Scientist: Which surface of the target, a GIY-YIG domain-containing protein, does this minibinder cover?

Colleague: A largely helical face and its neighboring loops, rich in arginine, with some exposed hydrophobic side chains. The complexes are computer models, so every structure and binding outcome here is predicted rather than measured.

Scientist: The target sequence is: MNAAQAFRGKALAALTNQIGVYALCDLDGNPIYVGQSVDGIRTRVRRHLTSARSDVIANRQIDVWEIAFVWAWPVATKAEVEPLERAIFAHYDAELPLMNGKAMVADAPLFDWPEKQVVQVIDEEERQSRLTPSNRLPRQIKQYDLLVDYILNVKEAPHLKRSLDAHFKRMVRYHQRFL

The starting binder, our first reference, is: MEEALKVIDALLEVLKDSDTDDAKDYREDLSEMKEKLLKVRAGETVKAEILNEFYEIEEVEVNAEQGDAVDLVASEFGFNYEWLIEELEEELAQ

Computed backbone of the complex, before any changes:
Amino acid sequence: MNAAQAFRGKALAALTNQIGVYALCDLDGNPIYVGQSVDGIRTRVRRHLTSARSDVIANRQIDVWEIAFVWAWPVATKAEVEPLERAIFAHYDAELPLMNGKAMVADAPLFDWPEKQVVQVIDEEERQSRLTPSNRLPRQIKQYDLLVDYILNVKEAPHLKRSLDAHFKRMVRYHQRFL
Amino acid sequence: MEEALKVIDALLEVLKDSDTDDAKDYREDLSEMKEKLLKVRAGETVKAEILNEFYEIEEVEVNAEQGDAVDLVASEFGFNYEWLIEELEEELAQ
């Protein structure tokens, strides 16, 4: 286990395990994936960041290397989870497409969001190293290539093509800033 | 080995009646982990897909001659032995 993986494990211990909504956020602090848990946010997020069996990792939908922050919005009841998830997804997907396989639509805006917990899951020196173009640009290209290969050779599905399009748009944005 | 299998069985027992999607994922992960560990104990070599130090999926072979066999099999599912114990303790505290 390398130092980055050890840091992540320790940081995740501080994340709430209440039920609710969470976001996985990239090196810039922008959300790239929004999900929910009715059993525990920390347990679900840990699976997404560490388990090869997590569907988002197994399907190549996200690159864990890019994940620097986790946001959590705990709620009191299971009934609150889905409406909050849909509202948060719709809000951030409109700003920059999320890597989720399915878009979620909020029936109405929900403006009464719980207090957000923010946990940084990589060391700040490592985050700064990963932000450099020499590390980040090749990595983004690699992730795009892996997902293309997966779609073409393992599992062709509309939800994966949606994730691929989100990766492409994010790469274009970063490429334009690089130039 | 035997201690890890006992912890997995205890976790499966705690989760046995939960119908949530998260609980179903956990039982499926724990059951597959157990199946692989039982094969390793029986002298078989199993394959495990792990998230490596470069955050890429890597296939490794695991057998009983490796001192870290439990941790290698568990790592496919995002655990190690110590983490399995912590998860059980948290479940029992609820």
């Amino acid at each position: 286990m390398n130092a980055a993986q050890a840091f992540r494990g320790k940081a995740l211990a501080a994340l709430t395990n209440q039920i609710g909504v969470y976001a996985l956020c990239d090196l810039d602090g922008n959300p790239i994936y929004v999900g929910q848990s009715v059993d525990g946010i920390r347990t679900r997020v840990r699976r997404h960041l560490t388990s090869a069996r997590s569907d988002v990792i197994a399907n190549r939908q996200i690159d864990v290397w890019e994940i620097a922050f986790v946001w959590a919005w705990p709620v009191a009841t299971k009934a609150e989870v889905e409406p909050l998830e849909r509202a948060i997804f719709a809000h951030y997907d409109a700003e920059l497409p999320l890597m989720n396989g399915k878009a979620m639509v909020a029936d109405a805006p929900l403006f009464d969001w719980p207090e957000k917990q923010v946990v940084q899951v990589i060391d700040e020196e490592e985050r700064q190293s990963r932000l450099t173009p020499s590390n980040r640009l090749p990595r983004q290209i690699k992730q795009y290539d892996l997902l293309v290969d997966y779609i073409l050779n393992v599992k062709e599905a509309p939800h994966l093509k949606r994730s691929l399009d989100a990766h492409f748009k994010r790469m274009v944005r970063y490429h334009q800033r690089f130039l | 080995m035997e201690e890890a299998l006992k912890v997995i069985d205890a976790l499966l027992e705690v989760l046995k009646d939960s119908d949530t999607d998260d609980a179903k994922d956990y039982r499926e992960d724990l059951s597959e982990m157990k199946e692989k560990l039982l094969k390793v104990r029986a002298g078989e070599t199993v394959k495990a897909e792990i998230l490596n130090e470069f955050y890429e999926i890597e296939e490794v072979e695991v057998n009983a001659e490796q001192g870290d066999a439990v941790d290698l099999v568990a790592s496919e599912f995002g655990f190690n032995y110590e983490w399995l114990i912590e998860e059980l303790e948290e479940e029992l505290a609820q």

What happens with binder Glu76 to Arg, in helix 3?

Colleague: The mutant is far inferior by the score. Glu76 forms a salt bridge with target Arg53, so charge repulsion is a likely cause, though the mutant cannot be placed reliably on the target.

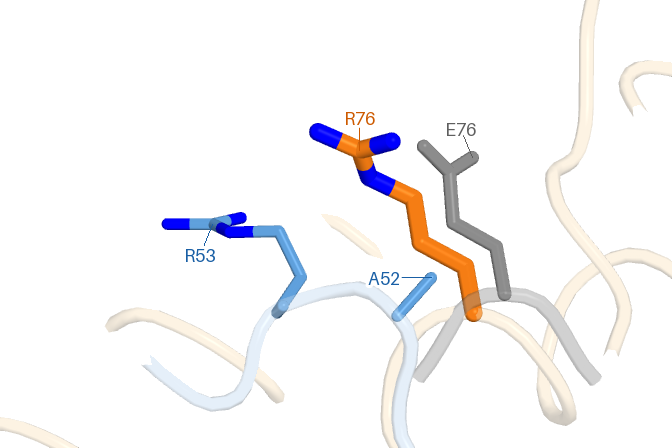
Glu76 to Arg near target Ala52 and Arg53, with the old side chain gray, the new one orange and target residues blue. Each close-up shows one of several predicted models, with close polar atoms joined by dashes; the text follows the consensus of the predictions, so the two can differ.

Scientist: And Asp22 to Glu with Asp25 to Glu, in helix 2?

Colleague: This pair is superior by the score and becomes the reference. Position 25 keeps its salt bridges to target Arg44 and Arg47. Position 22 trades its Arg44 bridge for packing against target Ser37 and Arg44 and a hydrogen bond to the Val38 backbone. Longer reach may help, but neither mutation can be credited alone.

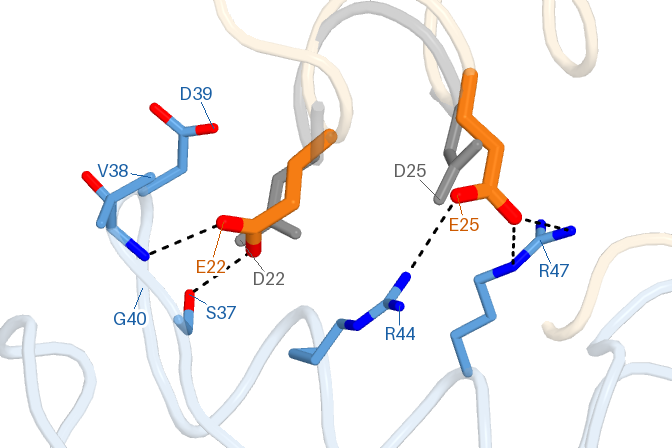
Asp22 to Glu and Asp25 to Glu, with target Ser37, Val38, Arg44 and Arg47.

Scientist: What about Glu22 to Asp with Tyr55 to Gly, in strand 2?

Colleague: By the score, that is inferior. Asp22 loses the bond to the target's Val38 backbone. Glycine removes a ring that rests against target Arg8, Val64 and Trp65 and hydrogen-bonds to Arg130. Either loss could matter.

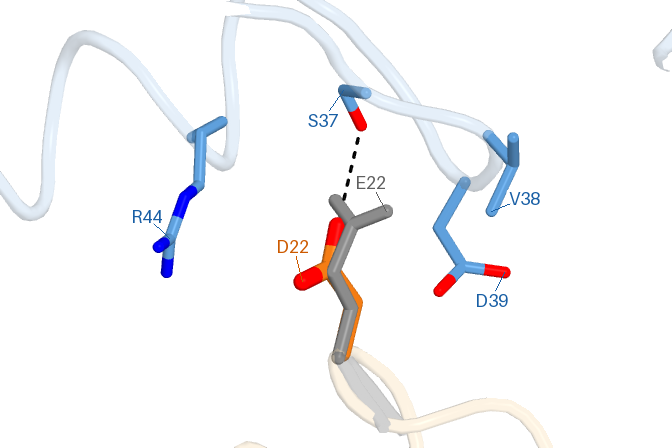
Glu22 to Asp, with target Ser37, Val38, Asp39 and Arg44.

Scientist: How does Thr20 to Glu, in a loop, fare?

Colleague: It scores about level, so Thr20 stays. A hydrogen bond to target Asp39 gives way to a salt bridge with Lys78, while contact with Val38 persists, perhaps an even exchange.

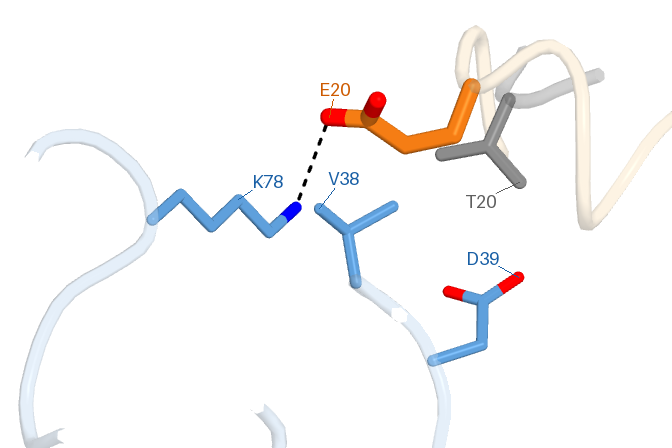
Thr20 to Glu, with target Val38, Asp39 and Lys78.

Scientist: And Glu32 to Tyr, in helix 2?

Colleague: The score is essentially unchanged. Tyrosine lies against target Arg53 where glutamate forms a salt bridge, and binder Lys36 no longer sits near that arginine. Packing and reduced repulsion may offset the lost bridge.

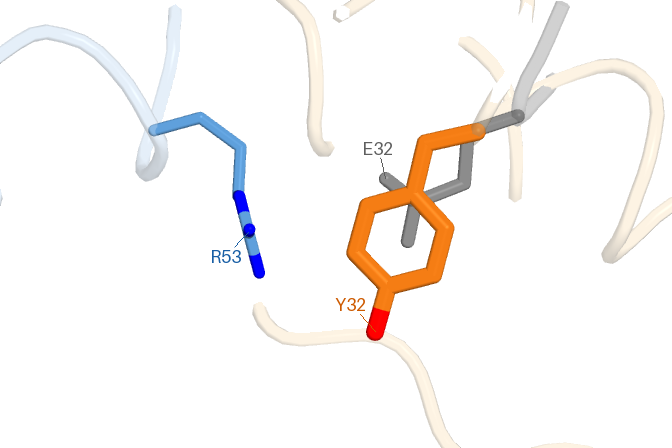
Glu32 to Tyr beside target Arg53.

Scientist: What does Glu76 to Arg do in the current reference?

Colleague: Again the result is far inferior by the score. Backbone hydrogen bonds to target Ser51 and Ala52 survive, but the salt bridge to Arg53 becomes a meeting of positive charges. That points to the side chain as the problem.

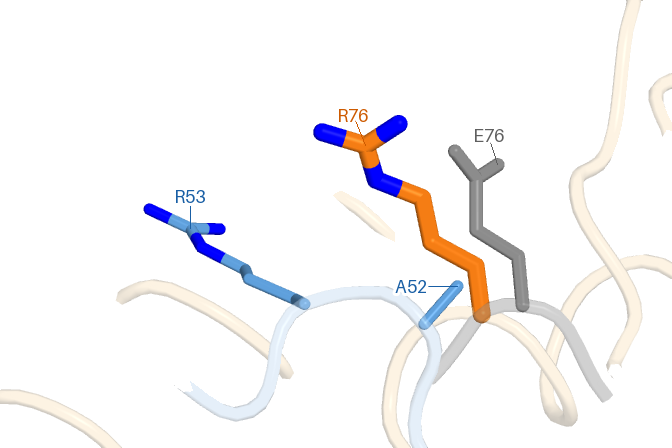
Glu76 to Arg, with target Ala52 and Arg53.

Scientist: How about Glu22 to Lys with the loop mutation Glu53 to Asp?

Colleague: They roughly tie with the reference and are not kept. Lys22 contacts target Asp39 but loses Ser37, Val38 and Arg44, and binder Thr20 loses its contacts too. Asp53 gains a hydrogen bond to target Asn2. That bond, or a positive charge near Asp39, may compensate.

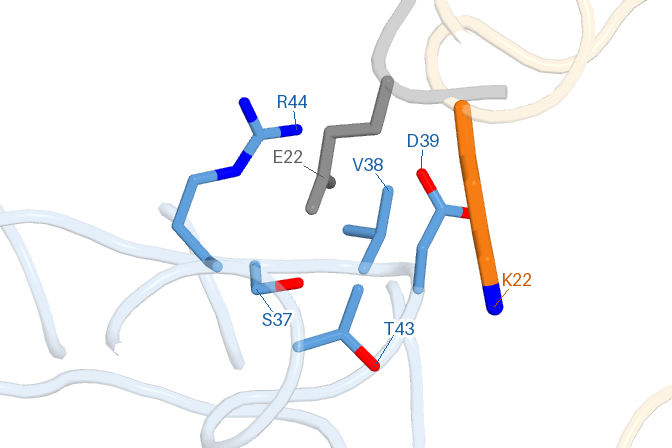
Glu22 to Lys, with target Ser37, Val38, Asp39 and Arg44.

Scientist: And Glu22 to Asn alone?

Colleague: That mutant is inferior by the score. Like lysine, asparagine keeps only target Asp39 as a partner, but it offers no complementary charge and has no accompanying mutation. This suggests that glutamate's wider contacts are useful.

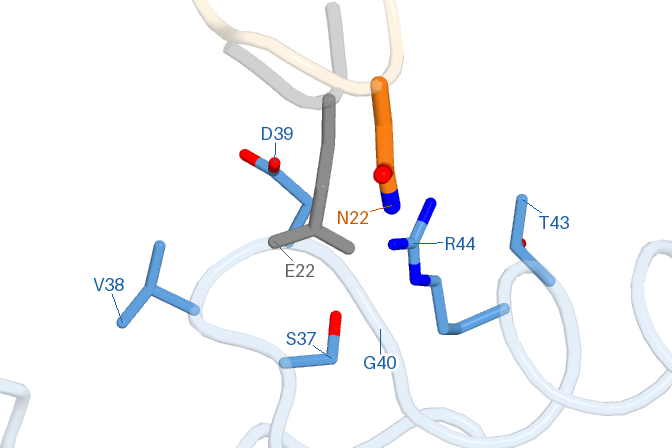
Glu22 to Asn, with target Ser37, Val38, Asp39 and Arg44.

Scientist: What of Ala10 to Lys in helix 1, with Gly67 to Lys in a loop?

Colleague: The score hardly moves. Neither position makes lasting contact with the target before or after, which probably explains the indifference.

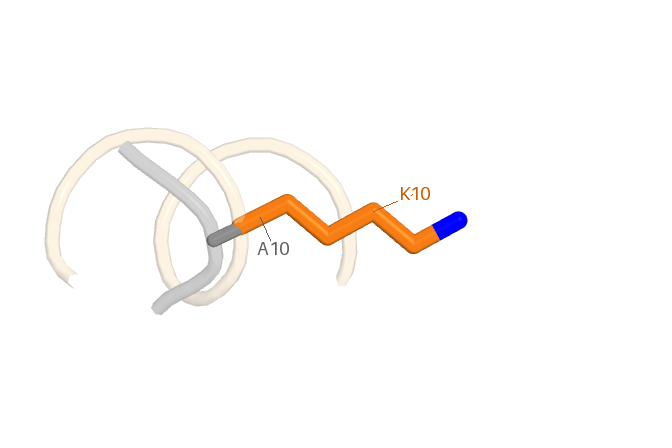
Ala10 to Lys, with no target residue close enough to show.

Scientist: And Trp83 to Met, in helix 4?

Colleague: The two are comparable by the score. Tryptophan touches target Gly9, Arg46 and Thr50, whereas methionine retains only Arg46, and binder Glu86 loses its bridge to that arginine. The contacts do not explain why these losses are tolerated.

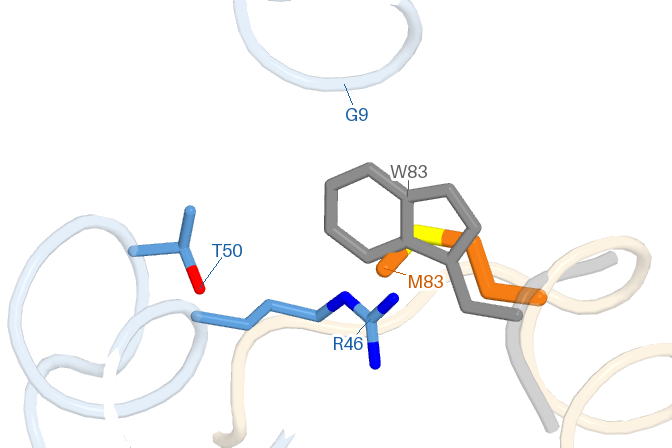
Trp83 to Met, with target Gly9, Arg46 and Thr50.

Scientist: What does Glu87 to His do, in the same helix?

Colleague: It makes no clear difference to the score. Glutamate hydrogen-bonds to target Thr43 and pairs with Arg46, while histidine only grazes Thr43. New contacts from binder Tyr26 and Phe77 to target Arg47 may make up for that.

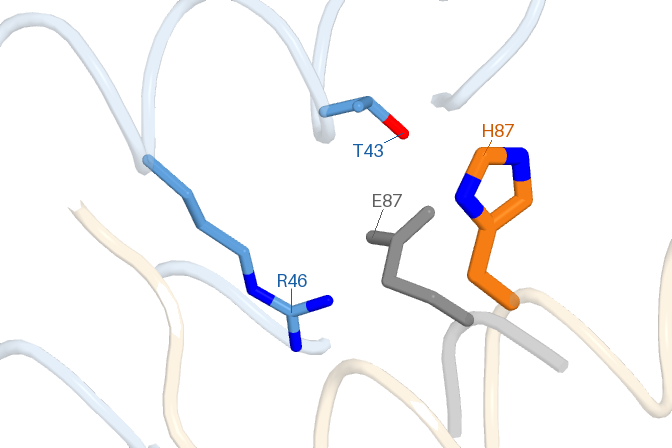
Glu87 to His, with target Thr43 and Arg46.

Scientist: And binder Ile57 to Met, in strand 2?

Colleague: It is on a par with the reference. The side chain shifts from the target's own Ile57 to target Ala52, apparently swapping one hydrophobic contact for another of similar worth.

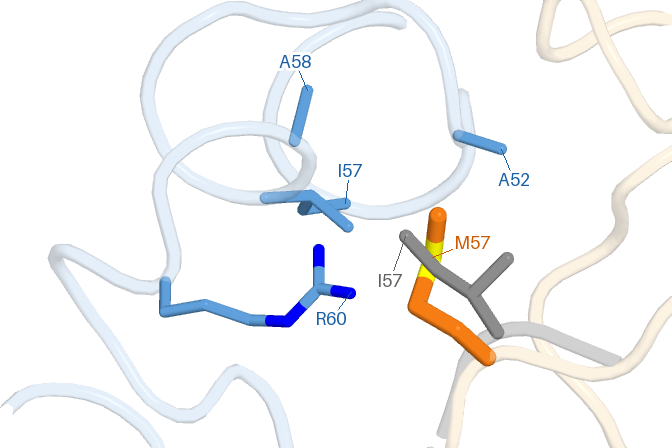
Binder Ile57 to Met, with target Ala52, Ile57, Ala58 and Arg60.

Scientist: What about Tyr55 to Gly with Phe77 to Gly, in helix 3?

Colleague: The score stays about the same, and the reference stands. Position 55 nearly lets go of target Val64 and Trp65, and position 77 exchanges packing against Arg53 for a backbone hydrogen bond to Arg47. Binder Asp29 and Glu32 make new contacts with target Arg53, possibly compensating. Tyr55 is dispensable in this setting, at least.

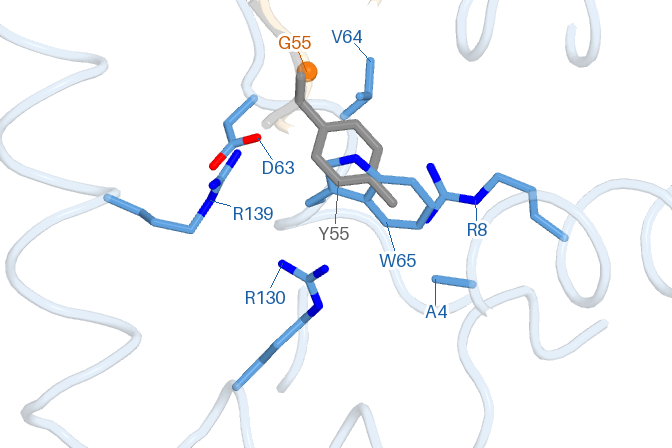
Tyr55 to Gly, with target Arg8, Val64, Trp65 and Arg130.

Scientist: And Glu91 to Lys, in helix 4?

Colleague: Superior by the score, this mutant becomes the reference. Glu91 has no stable partner, Lys91 only brushes target Asp39, and binder Glu87 loses its bridge to target Arg46. A more suitable charge near Asp39 is plausible, but the contacts are thin evidence.

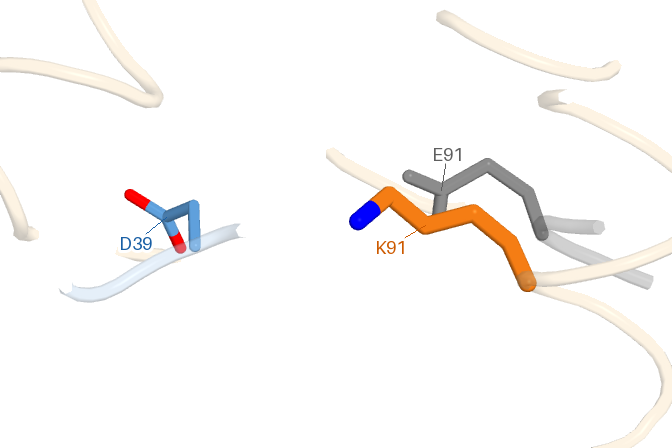
Glu91 to Lys near target Asp39.

Scientist: How does Glu87 to Tyr fare?

Colleague: It is superior by the score and is carried forward. Glutamate here contacts only target Thr43, whereas tyrosine lies against both Thr43 and Asp39 and hydrogen-bonds to the latter. Binder Phe79 also gains contact with Thr43. A long ring tipped with a hydroxyl may reach where histidine does not, although histidine appears only without Lys91.

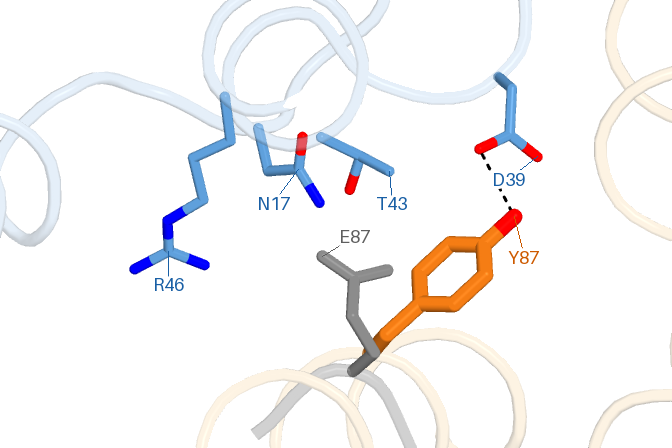
Glu87 to Tyr, with target Asn17, Asp39, Thr43 and Arg46.

Scientist: And Glu76 to Trp with Tyr87 to Asn?

Colleague: By the score, that pair is far inferior. Tryptophan still leans on target Arg53 but cannot form the salt bridge, while asparagine loses Asp39 and scarcely reaches Thr43. Binder Glu25 also parts from target Arg47. Both mutations may contribute.

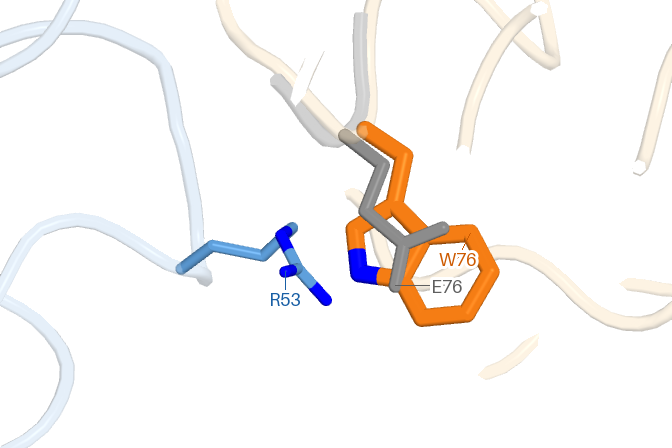
Glu76 to Trp beside target Arg53.

Scientist: Which design is best overall?

Colleague: The one carrying Asp22 to Glu, Asp25 to Glu, Glu87 to Tyr and Glu91 to Lys. It is far superior to the start by the score, with a confidently predicted interface in which Lys91 forms a salt bridge to target Asp39. Its sequence is: MEEALKVIDALLEVLKDSDTDEAKEYREDLSEMKEKLLKVRAGETVKAEILNEFYEIEEVEVNAEQGDAVDLVASEFGFNYEWLIEYLEEKLAQ

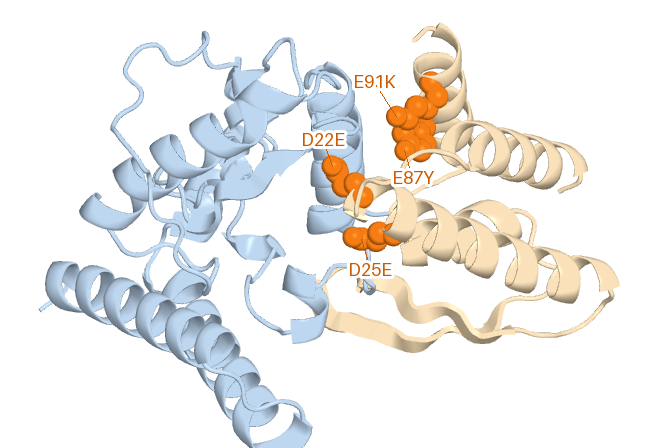
The final complex, with the target pale blue, the binder pale orange and side chains that differ from the start as orange spheres.

Scientist: So what does this target want from a binder?

Colleague: The predictions favor acidic side chains facing its arginines, most clearly binder Glu76 against target Arg53. In the model, binder Glu25 and Asp29 also pair with target Arg47, and Glu86 and Glu90 with Arg42. Around target Asp39, the favored binder residues are glutamate at 22 to reach the loop backbone, tyrosine at 87 to pack and hydrogen-bond, and lysine at 91 for opposite charge.

The packing residues at binder positions 55, 57, 77 and 83 tolerate change in at least one mutant each. The predictions argue against arginine at 76, asparagine at 22, and giving up the acid at 76 together with the tyrosine at 87.